# A minibinder at the strands and loops of CheW

An arginine on a loop of the chemotaxis protein CheW, from Thermomonas, sets a positive charge beside a site otherwise formed largely of valine-rich strands.

The target sequence is: MADLYPFLAPSEGLDRSQTPPAPAGERWLRVTLDEDRYAVELLRVQEVVRMLPIIAIRGASPSLMGVMNLRGQVVPVHDLGRWLRRASVEIDERARIVVLEHQDELLGVLVTAVTDVITLSSEQIEPPALGARDKIGMGIARTPGAPPTVLLDATVLFD

The starting minibinder is: MSKLERIIERLEDIIENDIPDDIKVHLLEKWIERHAADFPTDEDFIEYIMILLFGSDEEFELPQ

Modelled complex:
Amino acid sequence: MADLYPFLAPSEGLDRSQTPPAPAGERWLRVTLDEDRYAVELLRVQEVVRMLPIIAIRGASPSLMGVMNLRGQVVPVHDLGRWLRRASVEIDERARIVVLEHQDELLGVLVTAVTDVITLSSEQIEPPALGARDKIGMGIARTPGAPPTVLLDATVLFD
Amino acid sequence: MSKLERIIERLEDIIENDIPDDIKVHLLEKWIERHAADFPTDEDFIEYIMILLFGSDEEFELPQ
């Protein structure tokens, strides 16, 4: 279905003479690594599942834990901690695998917990540091009185 | 397992997942949008929901 995308539509053929602004109120799934806050675009989130058995794969990218069987479909799973070059996710009852979709491919990201859906305006988003499009970060969301949330570009994992 | 059984299993997983409600709402919206048309009729979709709410655990597992 196309709810996920207006961006899945053939927007290239309708390129506006101006890039449309990120809509005020874009929604993000906020997750944690340990106690640090991160978010991924909600439109890419297909499922959030409890831990499933993961078959380890050697020689893969540093973040890749292995694959899981999601109802008959083989889905690679990445550890958020390893992806961010930090300690691996500690798995307890809060741990979840966030299943993301991009270009008809699925993968999962293991996180310490999922916390909420947040809506961000452009004013709440601080762009990433100078020119370094870190493969990881898309910006930092700031809410007064709260710790920042790092906005992640999960499409990087699909490559 | 049949495609329909897999679709139903996804719904059960969402309902039974102990995660915050706003996340659950998103996942249910995705499920509905993705799979409502996979039921042959709206009546079949409604029948499944009724079985889920009022049917026995044993019968609910049979459509696998």
């Amino acid at each position: 279905m196309a709810d996920l995308y207006p961006f899945l539509a053939p927007s290239e053929g309708l390129d506006r003479s101006q890039t449309p602004p990120a809509p005020a109120g874009e929604r993000w799934l906020r997750v944690t690594l340990d106690e640090d806050r991160y978010a991924v675009e909600l439109l890419r989130v297909q499922e959030v599942v409890r831990m499933l058995p993961i078959i380890a794969i050697r020689g893969a990218s540093p973040s890749l834990m292995g694959v899981m069987n999601l109802r008959g479909q083989v889905v690679p799973v990445h550890d958020l901690g390893r992806w961010l070059r930090r300690a691996s996710v500690e798995i307890d009852e809060r741990a979840r695998i966030v299943v993301l979709e991009h270009q008809d491919e699925l993968l999962g990201v293991l996180v310490t917990a999922v916390t909420d859906v947040i809506t961000l305006s452009s004013e709440q988003i601080e762009p990433p540091a100078l020119g370094a499009r870190d493969k990881i970060g898309m910006g930092i969301a700031r809410t007064p009185g709260a710790p920042p949330t790092v906005l992640l570009d999960a499409t990087v994992l699909f490559d | 397992m049949s495609k329909l059984e897999r679709i139903i299993e996804r719904l059960e997983d969402i309902i039974e997942n102990d995660i915050p409600d706003d996340i659950k709402v998103h996942l249910l919206e995705k499920w509905i949008e993705r799979h409502a048309a996979d039921f042959p009729t709206d009546e079949d979709f409604i029948e499944y929901i009724m079985i889920l709410l009022f049917g026995s655990d044993e019968e609910f597992e049979l459509p696998q």

All structures here are modelled, and every shift in binding is computed rather than measured. Each trial alters the best design so far, called the parent sequence, and is compared with it. Target residues are marked as CheW's, and all others belong to the binder.

## The second helix and the loop before it

In trial 1, p.His35Tyr is predicted to leave affinity about the same. Neither ring makes steady contact with CheW from this position in the second helix, and the parent sequence stands.

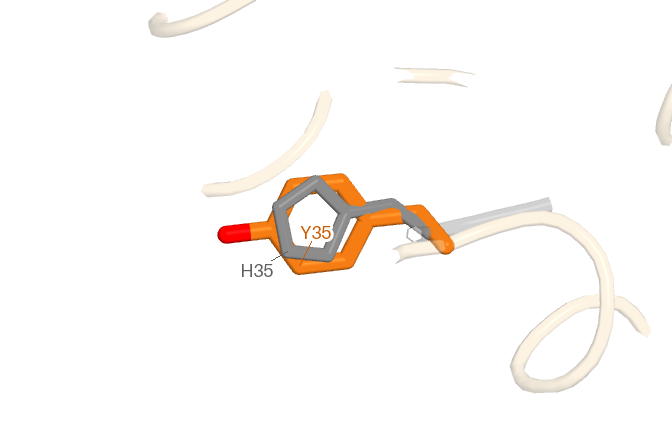
The p.His35Tyr change has no CheW residue near enough to draw; close-ups show old side chains in gray, new ones in orange and target residues in blue. Only one of the repeated predictions is pictured each time, with dashes for its possible hydrogen bonds; the discussion ignores those that don't recur across predictions.

In trial 2, p.Ile23Val seems inconsequential for predicted binding. Valine, one carbon smaller, still rests against CheW Leu29, Val114 and Asp116, so either branched side chain appears to suit this largely nonpolar patch. Elsewhere, the salt bridges of Arg10 and Asp13 lapse, as does the contact of Ile19 with CheW Val114. Isoleucine stays.

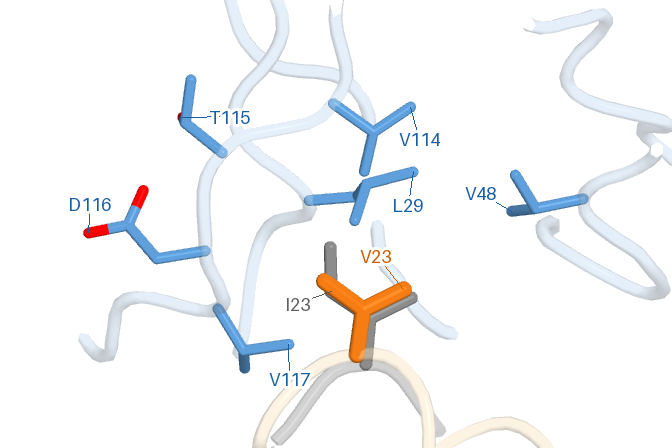
The p.Ile23Val change is shown with CheW Leu29, Val48 and Val114 through Val117.

Trial 3, p.Pro20Asn + p.Lys30Tyr, is a probable impairment in the model. In the parent sequence, the loop's Pro20 lies against CheW Thr115, and Lys30 in the second helix hydrogen-bonds to the backbone of CheW Leu43. The variant cannot be placed reliably, and the effects of a looser loop and a bulky ring cannot be separated. Neither change is kept.

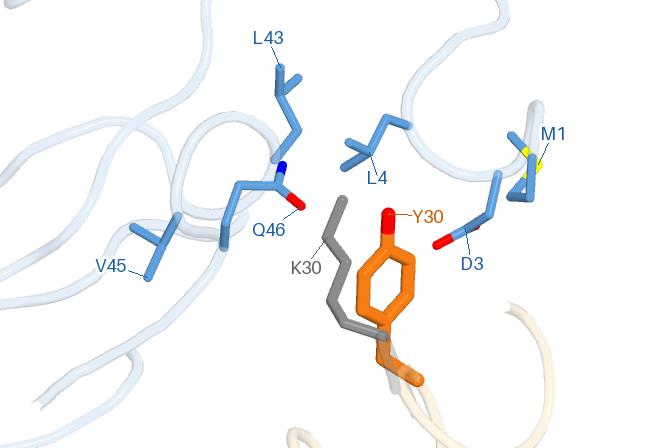
The p.Lys30Tyr change, laid onto the earlier pose, is shown with CheW residues including Leu43, Val45 and Gln46.

## The flanks of the binder's loop

In trial 4, p.Glu16Gly is predicted to make a poorer binder than the parent sequence. Glu16 closes the first helix with a backbone hydrogen bond to CheW Arg50, and the variant has no dependable binding position. Glycine keeps the backbone atoms, so its flexibility may be the problem, unsettling the end of the helix. It is dropped.

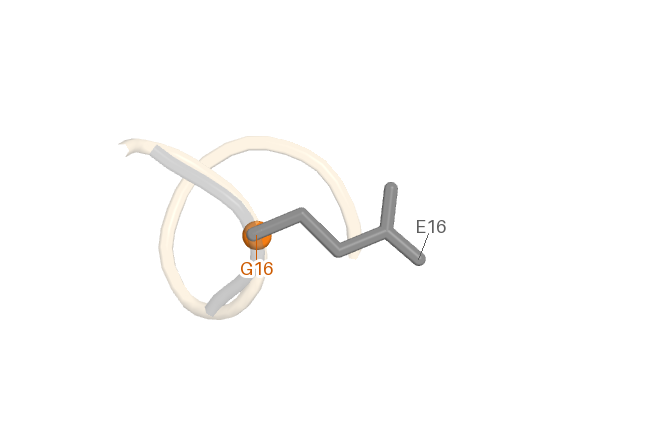
The p.Glu16Gly change is shown with no CheW residue in drawing range.

With p.Asp22Ile, in trial 5, the binder plausibly binds worse, by computation. Asp22, early in the second helix, touches CheW Asp116 and Val117 and hydrogen-bonds to the latter's backbone. An isoleucine side chain cannot make that bond, which may explain why the modelled complex becomes uncertain. Aspartate remains.

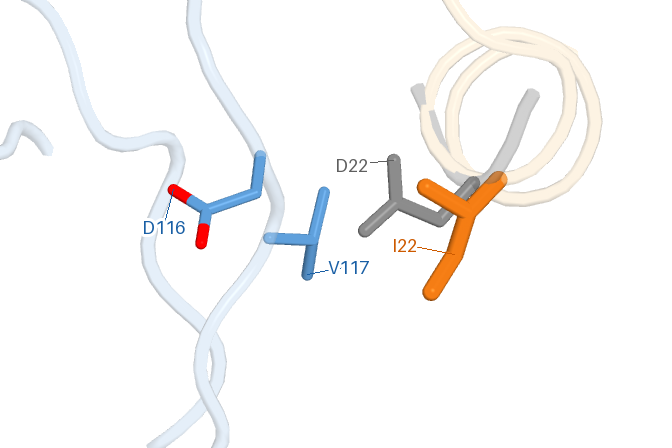
The p.Asp22Ile change is shown beside CheW Asp116 and Val117.

## The two helices along CheW's strand and loop

In trial 6, p.Arg10Trp + p.Glu16Pro decreases predicted affinity. Arg10, in the first helix, forms a salt bridge with CheW Glu47 while lying against the like-charged CheW Arg71. Tryptophan replaces that charge with bulk, and proline constrains the backbone that bonds to CheW Arg50. Either could underlie the lack of a trustworthy pose, and both are set aside.

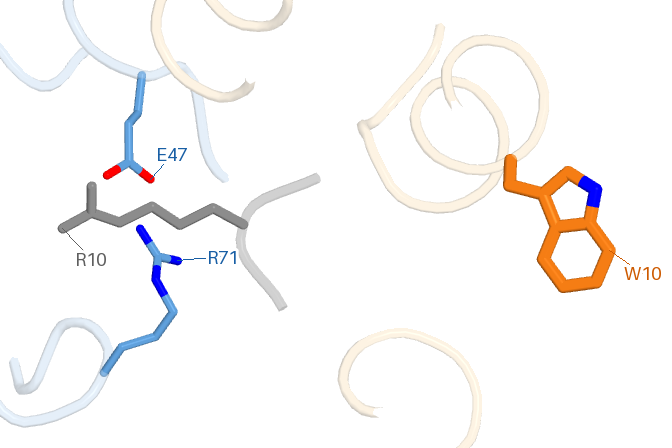
The p.Arg10Trp change, laid onto the earlier pose, is shown with CheW Glu47 and Arg71.

In trial 7, p.Leu27Met + p.Arg34Ser appears unfavorable to predicted binding. From the second helix, Leu27 covers CheW Glu47 and Val48, and Arg34 hydrogen-bonds to CheW Gln46. Methionine is more flexible than leucine and serine has little reach, but with the variant's placement unresolved, neither can be singled out. The parent sequence is retained.

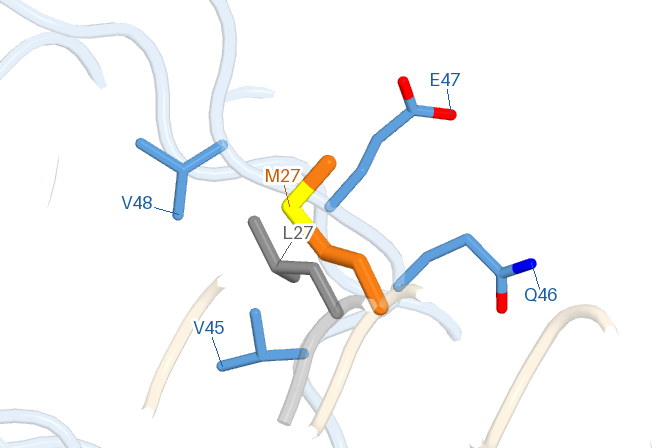
The p.Leu27Met change is shown with CheW Val45 through Val48.

Trial 8, p.Glu9Asp + p.Pro20Asn, is a probable large improvement in the model. Glu9, in the first helix, only grazes CheW Arg71, whereas the shorter aspartate settles against it in a salt bridge. Asn20 lies against CheW Asp116, where proline met CheW Thr115.

Arg10 also gains packing against CheW Glu47 and a hydrogen bond to the backbone of CheW Gln46. Meanwhile, Ile19 leaves CheW Arg96, and Asp22 loses both its contact with CheW Asp116 and its backbone bond to CheW Val117. The new charge pair is an attractive explanation, but neither change is tested alone. Both enter the parent sequence.

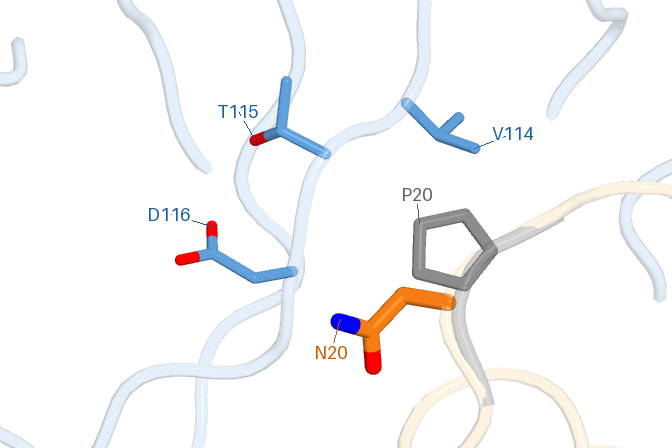
The p.Pro20Asn change is shown with CheW Val114, Thr115 and Asp116.

## The tail and the nonpolar contacts

In trial 9, p.Phe60Leu is predicted to leave the binder about as good as the parent sequence. Neither side chain engages CheW steadily from this loop near the C terminus, and phenylalanine stays.

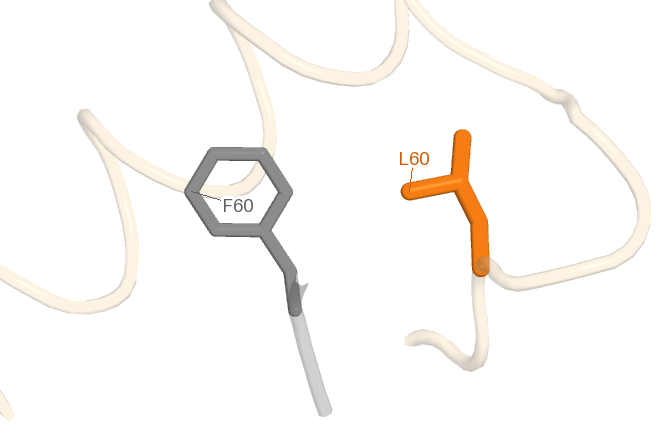
The p.Phe60Leu change is shown with the old binder laid onto the new pose and no CheW residue close enough to draw.

With p.Ile19Leu, in trial 10, the binder is expected to bind far worse. Ile19 reaches from the loop to CheW Val48 and Val114, while the leucine variant finds no convincing pose. The two residues are isomers, which suggests that these valines call for a particular shape as well as a hydrophobic surface. Isoleucine is kept.

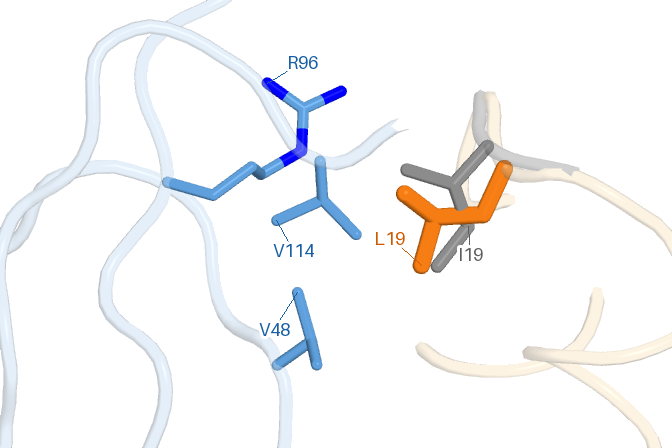
The p.Ile19Leu change is shown among CheW Val48, Arg96 and Val114.

In trial 11, p.Asp22Ser + p.Leu27Phe sharply decreases predicted affinity. In the parent sequence, Asp22 touches CheW Val117, and Leu27 lies over CheW Glu47 and Val48. The variant's position is uncertain. A phenyl ring may crowd the strand, or serine may stabilize the start of the helix less well than aspartate. Both are discarded.

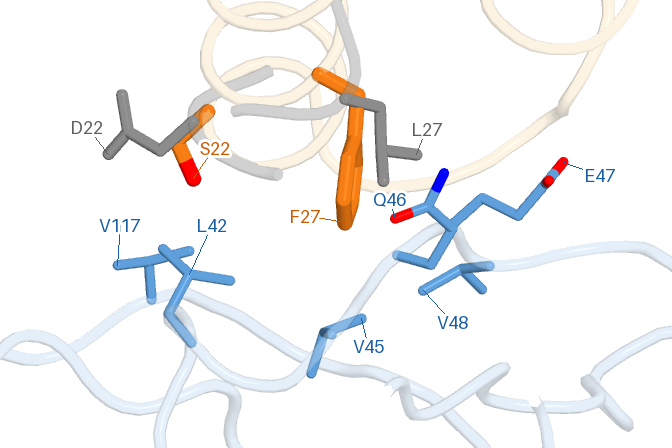
The p.Asp22Ser + p.Leu27Phe changes are shown with CheW Leu42, Val45 through Val48, and Val117.

## CheW's loop arginines and the strand beside them

In trial 12, p.Asp9Gly + p.Glu16Lys seems unfavorable to predicted binding. Gly9 gives up the salt bridge and packing with CheW Arg71. Lys16 only brushes CheW Arg50, where glutamate made a backbone bond, and Arg10 loses its bond to CheW Gln46. Removing acids near arginines plausibly costs attraction, though each change's share is unknown. Neither is adopted.

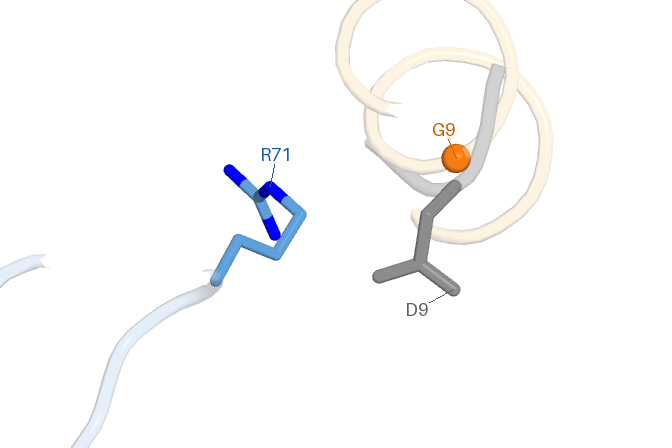
The p.Asp9Gly change is shown beside CheW Arg71.

Trial 13, p.Leu27Val, is a probable severe impairment in the model, and no reliable complex emerges. Valine is shorter and less suited to a helix, so it may fail to cover CheW Glu47 and Val48. The methionine and phenylalanine variants also point to leucine, although each carries a second change. Leu27 remains.

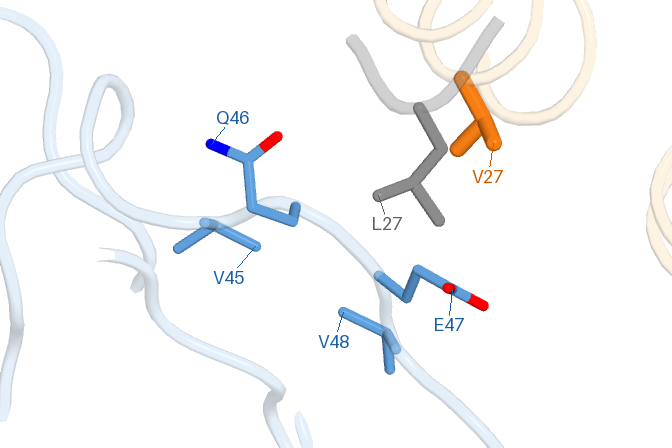
The p.Leu27Val change, laid onto the earlier pose, is shown with CheW Val45 through Val48.

In trial 14, p.Arg10Ala is predicted to make a better binder than the parent sequence. Alanine surrenders the salt bridge to CheW Glu47 and the bond to the backbone of CheW Gln46, which Arg34 now takes up. It still touches CheW Arg71, without bringing a positive charge close to it. Relief of that repulsion may outweigh the lost bridge, and unlike the tryptophan of trial 6, alanine adds no bulk. The change is carried forward.

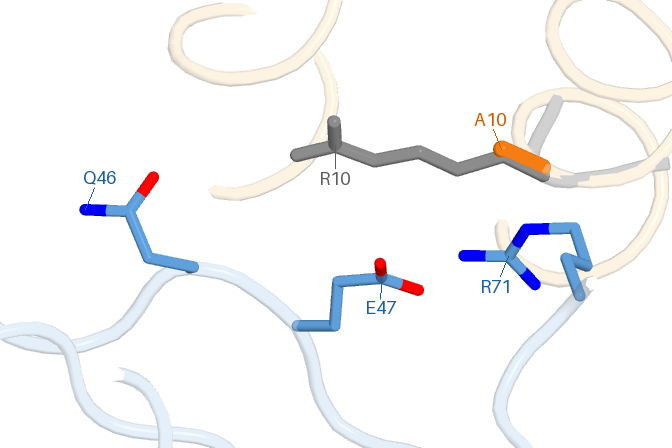
The p.Arg10Ala change is shown with CheW Gln46, Glu47 and Arg71.

With p.Glu16Gly, tried on this parent sequence in trial 15, the binder is expected to bind far worse. Glutamate again offers a backbone bond to CheW Arg50, and the glycine variant again lacks a credible pose. A loosened helix end, or the loss of an acid near that arginine, would fit both glycine trials. Glu16 stays.

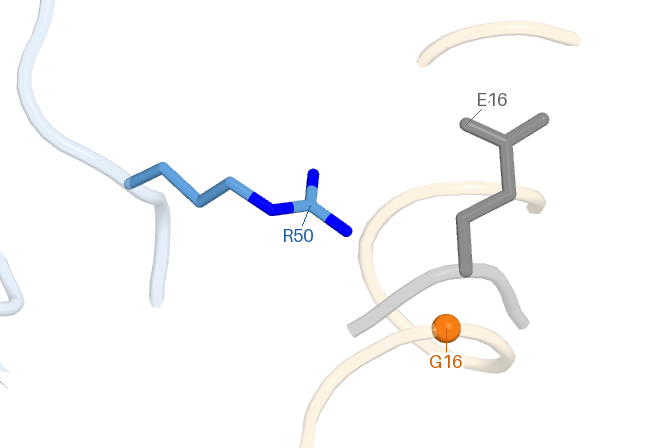
The p.Glu16Gly change is shown beside CheW Arg50.

## The third helix and the loop's polar contacts

In trial 16, p.Tyr48Phe increases predicted affinity. The change removes a hydroxyl in the binder's third helix, where neither ring makes steady contact with CheW. The contacts do not explain the gain, though an effect on the binder's own fold is possible. Phe48 joins the parent sequence.

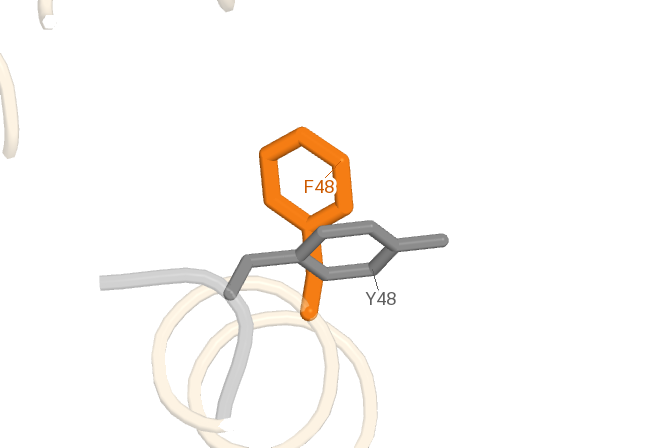
The p.Tyr48Phe change is shown with no CheW residue near enough to include.

In trial 17, p.Asn17Ser appears strongly unfavorable to predicted binding. From the loop, Asn17 hydrogen-bonds to CheW Arg96 and the backbone of CheW Val48. Serine holds neither, the binder shifts, and Ile19 loses contact with CheW Val48. An amide can both donate and accept hydrogen bonds at a reach that serine's hydroxyl probably cannot match. Asparagine is retained.

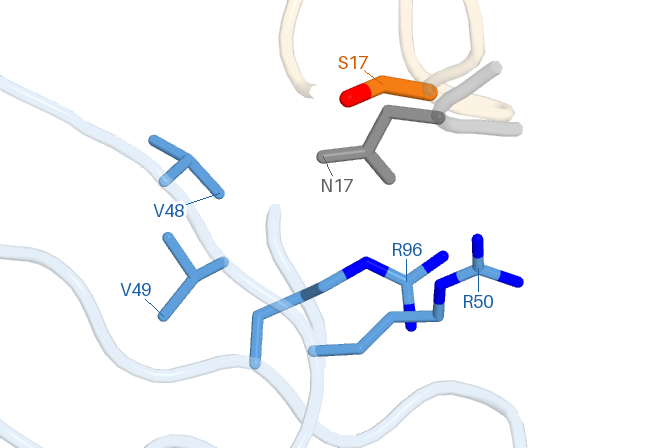
The p.Asn17Ser change is shown with CheW Val48, Val49, Arg50 and Arg96.

Trial 18, p.Asn17Ser + p.Asp22Glu, is a probable large impairment in the model. Ser17 again loses both hydrogen bonds, while Glu22 keeps aspartate's contact with CheW Val117. Ile19 parts from CheW Val48 and Val114, and Ile23 from the latter. Serine alone produces a large predicted loss, so little can be concluded about glutamate. Neither is kept.

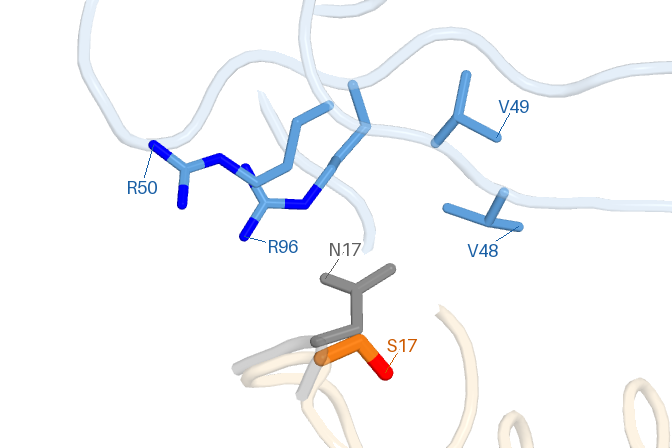
The p.Asn17Ser change in this pair is shown with CheW Val48, Val49, Arg50 and Arg96.

## The interface as a whole

The best design carries p.Glu9Asp + p.Arg10Ala + p.Pro20Asn + p.Tyr48Phe. It is predicted to bind far better than the starting design, through a confidently modelled interface.

Its sequence is: MSKLERIIDALEDIIENDINDDIKVHLLEKWIERHAADFPTDEDFIEFIMILLFGSDEEFELPQ

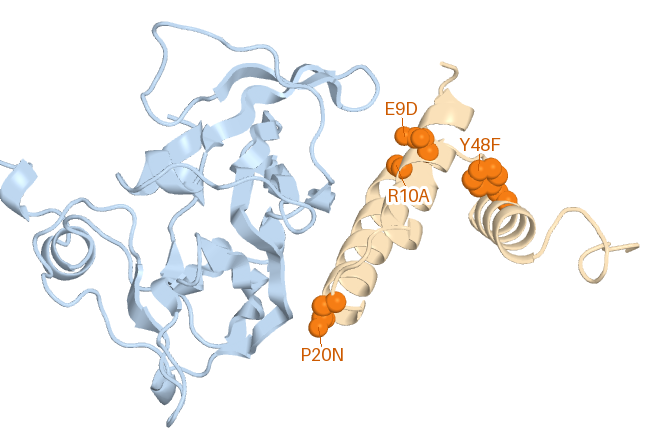
The final complex shows CheW in pale blue, the binder in pale orange, and side chains that differ from the start as orange spheres.

Around CheW Arg71, the predictions favor acids at binder positions 9 and 13 and a small, neutral residue at 10. In the loop, they favor the amide of Asn17 between CheW Val48 and Arg96, and the shape of Ile19 against CheW Val48 and Val114. Asn20 is supported only in company with Asp9.

Along the second helix, they favor aspartate at 22, isoleucine or valine at 23, and leucine at 27. His26, Lys30 and Arg34 bond to CheW's backbone between Leu42 and Gln46, though none is tested alone. Away from the interface, phenylalanine is preferred to tyrosine at binder position 48.

The changes to avoid, on these predictions, are glycine at 16, serine at 17, leucine at 19, isoleucine at 22 and valine at 27, along with a positive charge at 10 beside CheW Arg71.